The binder covered a mostly helical surface of its target, a response regulatory domain-containing protein from Reichenbachiella. The surface combined a hydrophobic patch, several acidic side chains and an arginine-bearing flank. The binder was an antibody Fv, numbered here sequentially along each chain. All structures and outcomes below were computed by a prediction model, and no binding was measured.

Target: MPNQKKVYVIDDDPILQKIMKKMLFNYNPEIEVALFLHGEEAIRQLKADTVLPDLIFLDINMPIMDAWDFIEAYELLNIPKVVIYILSSSIDYRDIDRAKGIDLIKDYLVKPLRKERLIEICELELK

Starting design: VH: DVQLQESGPGLVKPSQSLSLTCTVTGYSITSVFSLNWIRQFPGNKLEWMGYIIFLDLTSYNPSLKSRISITRDTSKNQFFLQLNSVTTEDTATYYCAITKNNYEYWGQGTLVTVSA VL: DIVLTQSPTIMSVSPGEKVTLTCSASSSLSTSYLYWYQQKPGSSPKVWIYSTSNLASGVPARFSGSGSGTSYSLTISSMEAEDAASYFCLQRSSGTRTFGGGTKLELK

Co-folded model of the target and the binder:
Amino acid sequence: MPNQKKVYVIDDDPILQKIMKKMLFNYNPEIEVALFLHGEEAIRQLKADTVLPDLIFLDINMPIMDAWDFIEAYELLNIPKVVIYILSSSIDYRDIDRAKGIDLIKDYLVKPLRKERLIEICELELK
Amino acid sequence: DVQLQESGPGLVKPSQSLSLTCTVTGYSITSVFSLNWIRQFPGNKLEWMGYIIFLDLTSYNPSLKSRISITRDTSKNQFFLQLNSVTTEDTATYYCAITKNNYEYWGQGTLVTVSA
Amino acid sequence: DIVLTQSPTIMSVSPGEKVTLTCSASSSLSTSYLYWYQQKPGSSPKVWIYSTSNLASGVPARFSGSGSGTSYSLTISSMEAEDAASYFCLQRSSGTRTFGGGTKLELK
Repeated sequence: MPNQKKVYVIDDDPILQKIMKKMLFNYNPEIEVALFLHGEEAIRQLKADTVLPDLIFLDINMPIMDAWDFIEAYELLNIPKVVIYILSSSIDYRDIDRAKGIDLIKDYLVKPLRKERLIEICELELK
Repeated sequence: DVQLQESGPGLVKPSQSLSLTCTVTGYSITSVFSLNWIRQFPGNKLEWMGYIIFLDLTSYNPSLKSRISITRDTSKNQFFLQLNSVTTEDTATYYCAITKNNYEYWGQGTLVTVSA
Repeated sequence: DIVLTQSPTIMSVSPGEKVTLTCSASSSLSTSYLYWYQQKPGSSPKVWIYSTSNLASGVPARFSGSGSGTSYSLTISSMEAEDAASYFCLQRSSGTRTFGGGTKLELK
């Protein structure tokens, strides 16, 4: 029995989350998609889960903690590395450069995420 | 406005425990990312001692790991440092600090002298 | 255990001169994890530059930061009297934080 693929979407925009869930469903309806409006909730779930996600989409600006705080909290969990993509409306060179300097972050994606780009990422990370 | 105030004994005897309180006003410690303790030795060298974040996850300077404990009480908007088995080499100014995003807020510091 | 080395311990500079403060790491750092702090006597340290090159709020434009790998710098394009202070680098790798030993910058 093949392992079910799991994707986290961590973003405080509920409209973005609905769009992402729909696009992931259209790609493969068997993907488990977990939606988090807050980075704290995602960290709590990562700490509790015995099966980690295969892929995380992470927004930069969120209430309470930004993406950079999320990465720091993730590292404290001492769990296996998970593939993380930043998905943000920011085109600020400082944010893009900061993301490049973090080993845990695979790439920086600018919103809106095109369907074709999502498919490329899913083919790379989920197959 | 956000203010942090360190409090506790200014004099501690060798082999005893150092206990400090950071009282935060103007901001909830549940709304920040990390709650930190830092010390500055005579001669101005700085040492990050450790922090506590949500879920009571902690990270400590490896040089202190066997002696340090950082805890918090969100109902009092306070967090605490305990350093066990102190020696005269633990004499320093102790700072508490909180971080939110790219901002840091520091207390004024409190001198703790370890002396017989 | 990453060690950050700042030399010299004290640097004296004339007004208007360019200043370069250095920070060397014992192993390679991500540029995202290198910070600079300014501290004046009687005050607590302040974040001055974050993630190698980003100025904290209120920091004058004459300051800049650069570096990669094991070598990082803070530069003041033209020394002002108010810039006399101690400067510390800090790294934030792997959930730990380490300060450099600091450089005291004095006005000549």

At the start, heavy-chain Phe33, Ile53 and Phe54 lay across the patch formed by target Ile43, Met65, Ala73 and Leu76. Target Glu72 accepted a hydrogen bond from heavy-chain Tyr51 and formed salt bridges with light-chain Arg92 and Arg97. Both chains hydrogen-bonded to target Arg98.

With heavy-chain Thr30Leu + Asn101Gly + light-chain Tyr35Leu, the binder was predicted to hold the target about as tightly as the starting design. The replaced heavy-chain residues had only grazed the target, but light-chain Tyr35 had hydrogen-bonded to target Arg98, which a leucine side chain cannot do. That bond seemed dispensable in this combination.

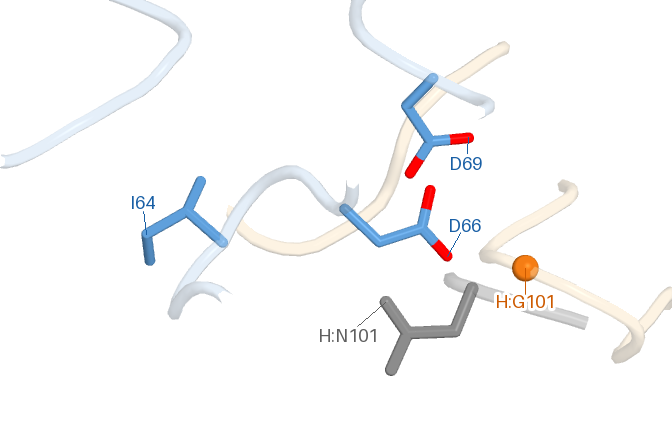
Heavy-chain Asn101Gly near target Ile64, Asp66 and Asp69, with the old side chain gray, the new one orange and target residues blue. Dashes in these pictures mark polar contacts in a single prediction; the discussion ignores those that don't recur across predictions.

When light-chain Ser32Asn was introduced into the starting design, predicted binding held steady. Asparagine, also small and polar, kept the hydrogen bond to the backbone of target Arg98 and rested against that residue instead of target Ile102.

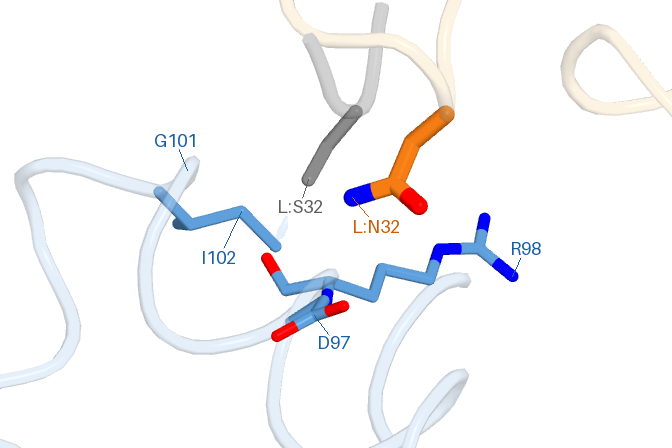
Light-chain Ser32Asn beside target Arg98, Gly101 and Ile102.

Light-chain Arg92Leu left modelled target engagement comparable to that of the best design so far. Uncharged leucine gave up the salt bridge to target Glu72 and found no lasting contact. The glutamate's other partners may have sufficed.

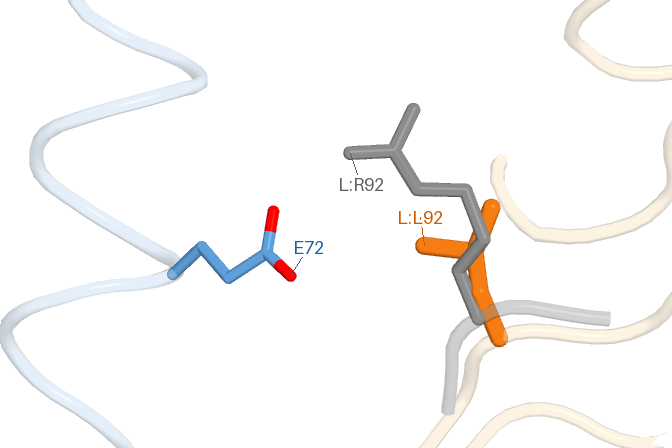
Light-chain Arg92Leu and target Glu72.

Set against the best design so far, the light-chain Arg92Thr variant was expected to bind about the same. Short, polar threonine also lost the bridge to target Glu72, again suggesting that the starting design did not depend on it.

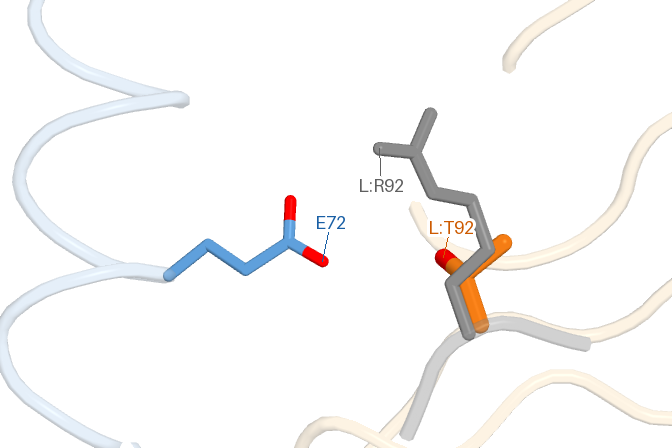
Light-chain Arg92Thr and target Glu72.

With heavy-chain Ser34Asn + Phe54Val + Asn101His, computed binding was about as tight as before. Heavy-chain Asn34 gained a hydrogen bond to target Glu72, the histidine met target Trp68 and Arg98, and heavy-chain Lys100 paired with target Asp66. However, the smaller valine no longer reached target Ile43 or Ala73, and heavy-chain Phe33 left target Met65 and Asp69. Gains and losses may have cancelled.

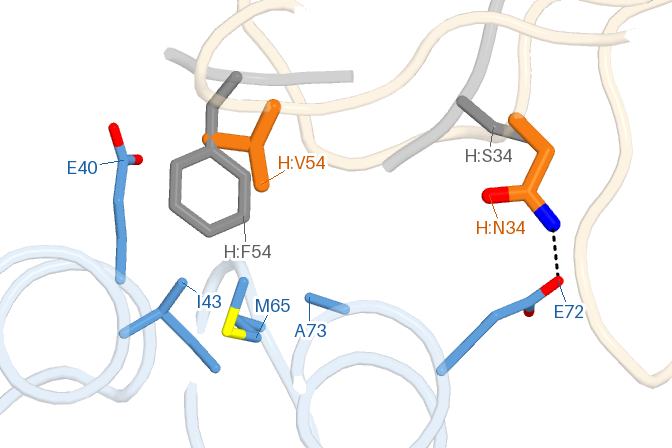
Heavy-chain Ser34Asn + Phe54Val with target Glu40, Ile43, Met65, Glu72 and Ala73.

When heavy-chain Tyr51Val + light-chain Ser32Lys + Arg97Ser were introduced, predicted binding fell sharply. The binder could not be placed reliably, so its new contacts were unknown. The changes removed a hydrogen-bond donor and a positive charge from beside target Glu72 and put lysine where target Arg98 might repel it. Any of these could have contributed.

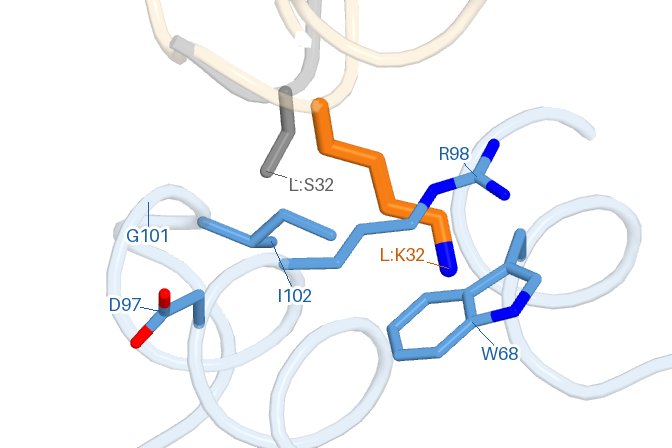
Light-chain Ser32Lys, laid onto the earlier design's pose, near target Asp97, Arg98 and Ile102.

Light-chain Arg92Phe had little effect on modelled engagement. The ring only brushed target Glu72, so the starting design again tolerated losing this salt bridge, now with a bulky replacement.

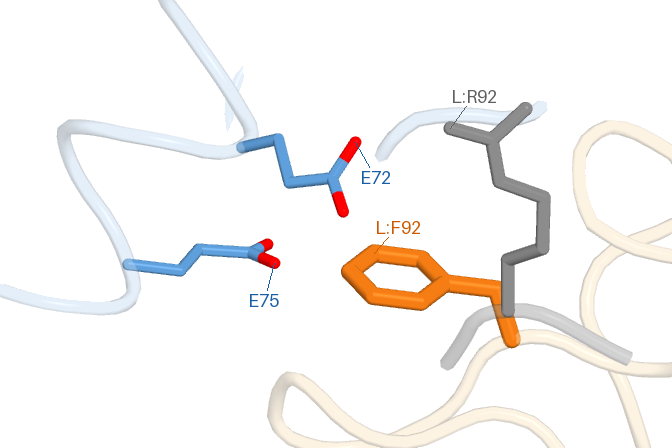
Light-chain Arg92Phe near target Glu72 and Glu75.

The heavy-chain Phe33Tyr + Ile53Leu + light-chain Arg92Tyr variant was predicted to bind more weakly than the best design so far. The binder shifted, and heavy-chain Tyr33 lost the packing phenylalanine had made around target Met65 and Ala73, perhaps because its hydroxyl fitted poorly there. Leucine still touched target Ala73 and Leu76, while light-chain Tyr92 lacked the bridge to target Glu72. No single change could be blamed.

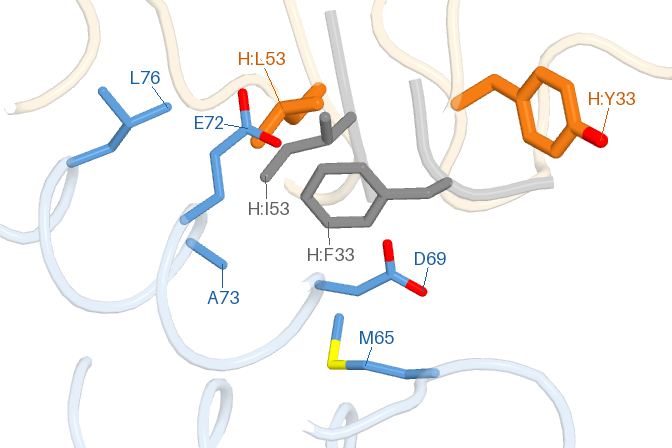
Heavy-chain Phe33Tyr + Ile53Leu with target Met65, Glu72, Ala73 and Leu76.

With heavy-chain Phe33Asn + Tyr51Asp + Leu55Asp, the binder was expected to bind far less tightly. No dependable arrangement of the complex emerged. The original side chains had covered target Met65, Leu76 and Arg44, among others. Plausibly, the small polar replacements sacrificed that packing while bringing negative charge toward target Glu72 and Glu40.

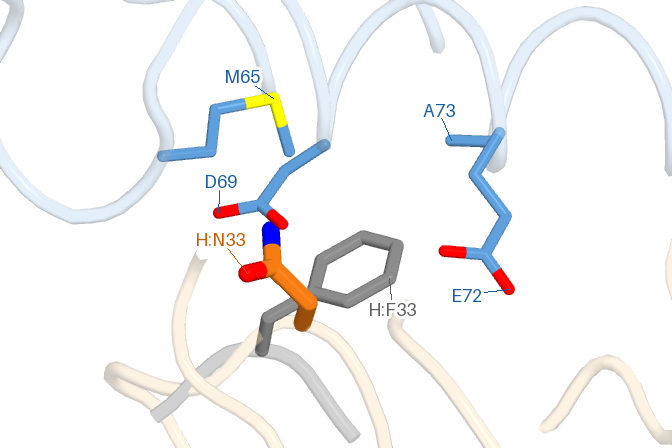
Heavy-chain Phe33Asn, laid onto the earlier design's pose, near target Met65, Asp69, Glu72 and Ala73.

When heavy-chain Phe33Tyr + Ile53Phe + Asn102Pro entered the best design so far, computed binding stayed level. Tyrosine again made no lasting contact, and proline lost the hydrogen bond to target Arg98. In possible compensation, the larger heavy-chain Phe53 reached target Glu72, and heavy-chain Lys100 bonded to target Asp69 and the backbone of target Ile64.

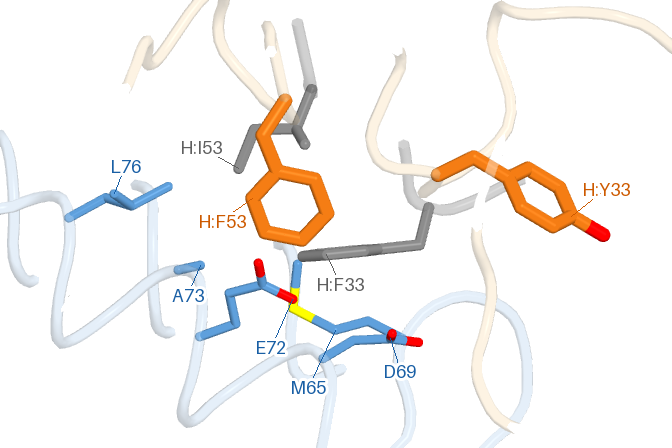
Heavy-chain Phe33Tyr + Ile53Phe with target Met65, Glu72, Ala73 and Leu76.

Heavy-chain Phe54His + Leu55Tyr + light-chain Gly95Ile reduced predicted engagement. The more polar histidine gave up phenylalanine's packing and merely grazed target Ile64. Tyrosine added a hydrogen bond to the backbone of target Glu40, and isoleucine stayed marginal. Uncovering the hydrophobic patch was a plausible cause, though it was not tested alone.

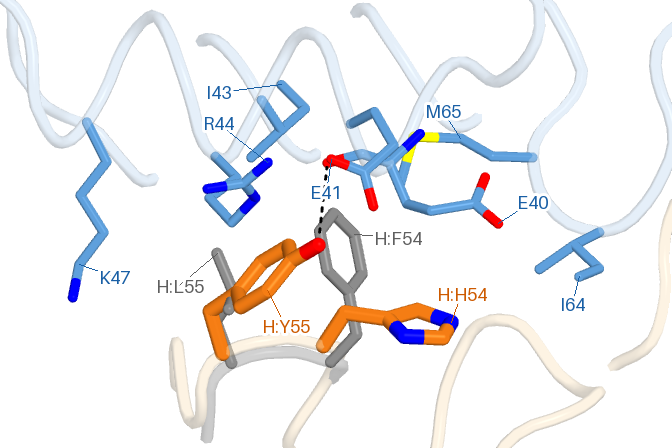
Heavy-chain Phe54His + Leu55Tyr with target Glu40, Ile43, Arg44, Ile64 and Met65.

Compared with the best design so far, the heavy-chain Ile53Leu + Asn101His + light-chain Ser32Asn variant was modelled as a weaker binder. Leucine retained isoleucine's contacts, and both histidine and asparagine hydrogen-bonded to target Arg98. Heavy-chain Val32 took over target Met65 and Asp69 from heavy-chain Phe33. These contacts did not clearly explain the decline.

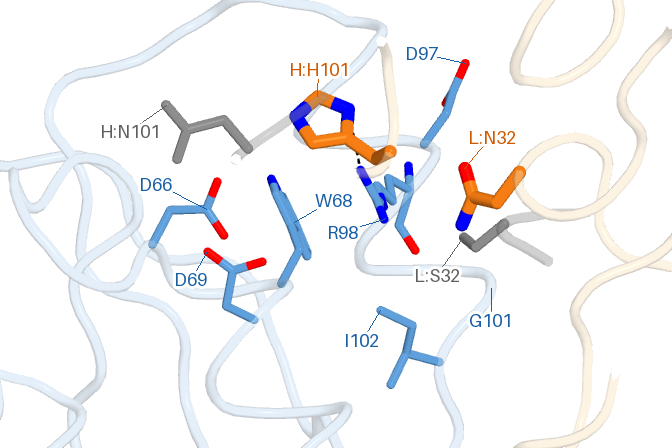
Heavy-chain Asn101His + light-chain Ser32Asn with target Asp66, Trp68, Arg98 and Ile102.

With heavy-chain Phe33Tyr + Ile53Leu + light-chain Ser32Asn, the binder was predicted to bind less tightly. Tyrosine again lost the ring's packing, and asparagine touched target Arg98 without the backbone hydrogen bond. Every variant containing heavy-chain Ile53Leu had fared worse, hinting that side-chain branching mattered, although leucine still met target Ala73 and Leu76 and always came with other changes.

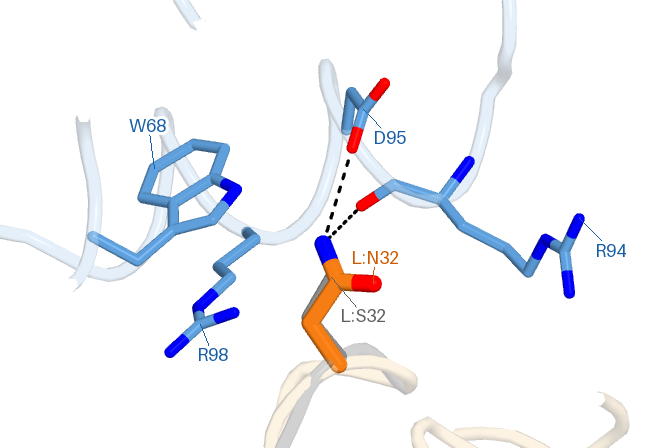
Light-chain Ser32Asn, with the old binder laid onto the new pose, near target Trp68, Arg94 and Arg98.

When heavy-chain Phe54Val + Asn101His + Asn102Gln were introduced, predicted binding improved, and this variant replaced the starting design as the best design so far. Histidine lay against target Asp66 and hydrogen-bonded to it, a natural pairing of donor and carboxylate, where asparagine had hardly touched. Valine kept target Glu40 and Met65 covered, while neighbouring heavy-chain Leu55 gained target Glu40 and Ile43. Glutamine lost the bond to target Arg98. The same valine and histidine had brought no gain alongside heavy-chain Ser34Asn, when histidine faced target Arg98, so the credit belonged to the combination.

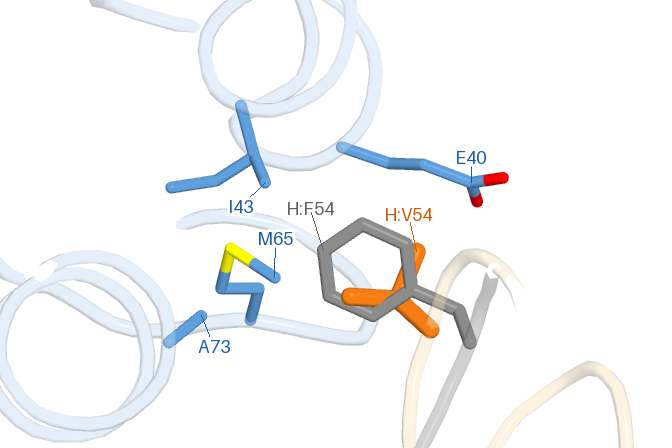
Heavy-chain Phe54Val with target Glu40, Ile43, Met65 and Ala73.

Light-chain Arg92Tyr greatly reduced modelled engagement relative to this new design. The salt bridge to target Glu72 disappeared, and tyrosine only skimmed target Arg98. Heavy-chain Leu55 also left target Glu40, and light-chain Asn54 left target Arg94. Since the starting design had tolerated leucine, threonine and phenylalanine here, either the bridge had become more important or tyrosine was particularly ill suited.

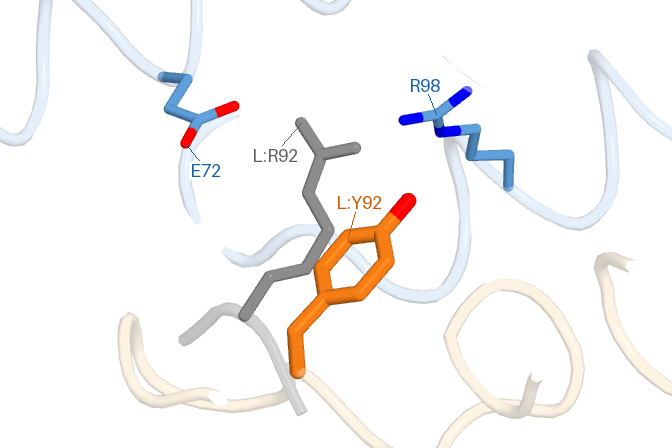
Light-chain Arg92Tyr with target Glu72 and Arg98.

The heavy-chain Leu55Val variant was predicted to bind tighter than the best design so far, and the change was carried forward. Valine touched target Glu40, Ile43 and Arg44, just as leucine had. Nearby, heavy-chain Val54 moved from target Met65 to target Ile64, which heavy-chain His101 now also reached. The shorter side chain may have let these loops settle more snugly.

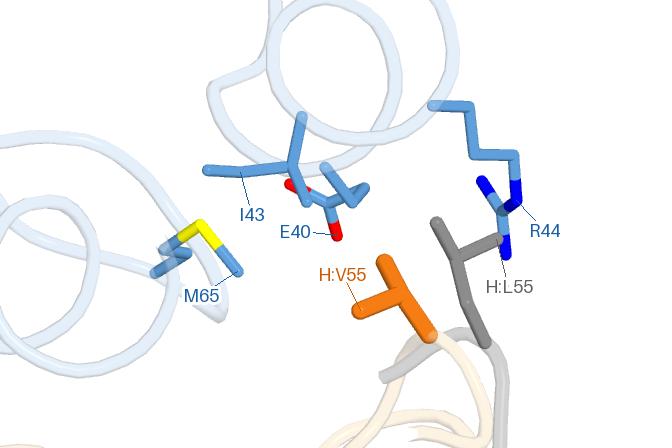
Heavy-chain Leu55Val with target Glu40, Ile43, Arg44 and Met65.

With heavy-chain Ile53Phe added to that design, the binder was expected to bind less tightly. The ring kept target Ala73 and Leu76 and reached target Asp69 and Glu72, but the binder shifted and heavy-chain Phe33 lost target Met65, Asp69 and Glu72. The rings probably competed for space, which would fit the earlier tolerance of this change when heavy-chain Tyr33 was disengaged.

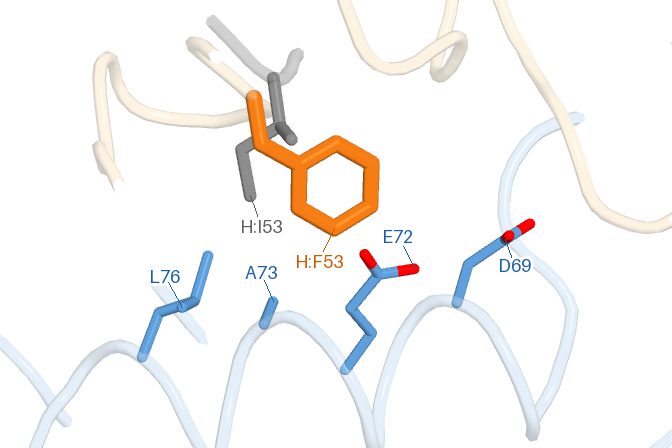
Heavy-chain Ile53Phe with target Asp69, Glu72, Ala73 and Leu76.

The best design overall carried heavy-chain Phe54Val + Leu55Val + Asn101His + Asn102Gln. Its interface was modelled with confidence, and its predicted binding was far better than that of the starting design.

Final design: VH: DVQLQESGPGLVKPSQSLSLTCTVTGYSITSVFSLNWIRQFPGNKLEWMGYIIVVDLTSYNPSLKSRISITRDTSKNQFFLQLNSVTTEDTATYYCAITKHQYEYWGQGTLVTVSA VL: DIVLTQSPTIMSVSPGEKVTLTCSASSSLSTSYLYWYQQKPGSSPKVWIYSTSNLASGVPARFSGSGSGTSYSLTISSMEAEDAASYFCLQRSSGTRTFGGGTKLELK

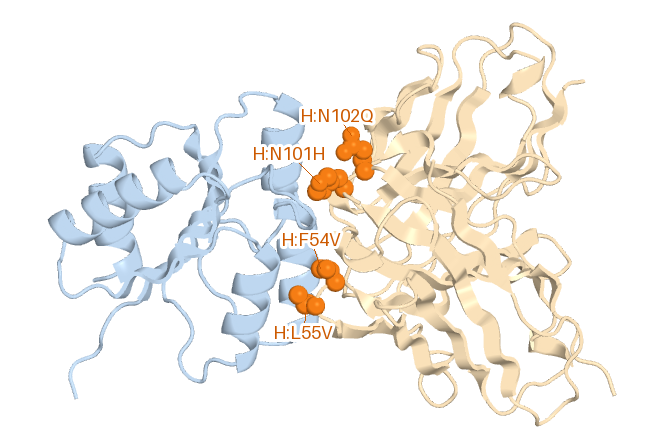
The whole final complex, with the target pale blue, the binder pale orange and the side chains that differ from the start as orange spheres.

For this target, the predictions favored closely fitted hydrophobic side chains over added bulk: heavy-chain Phe33 against target Met65, heavy-chain Ile53 against target Ala73 and Leu76, and compact valines at heavy-chain positions 54 and 55 beside target Glu40, Ile43 and Ile64. Among the retained changes, only the valine at position 55 was shown to help as a single change.

Around this core, they favored donors and positive charges facing the acidic residues: heavy-chain His101 at target Asp66, and heavy-chain Tyr51 with light-chain Arg92 and Arg97 at target Glu72. Light-chain Ser32 and Ser51 supplied small polar partners for target Arg98, whose bonds to light-chain Tyr35 and heavy-chain Asn102 seemed expendable.

The clearest things to avoid in the improved designs were phenylalanine at heavy-chain position 53 and tyrosine at light-chain position 92. Combined changes argued less directly against leucine at heavy-chain position 53, small polar or acidic replacements over the hydrophobic patch, and stripping target Glu72 of several partners at once.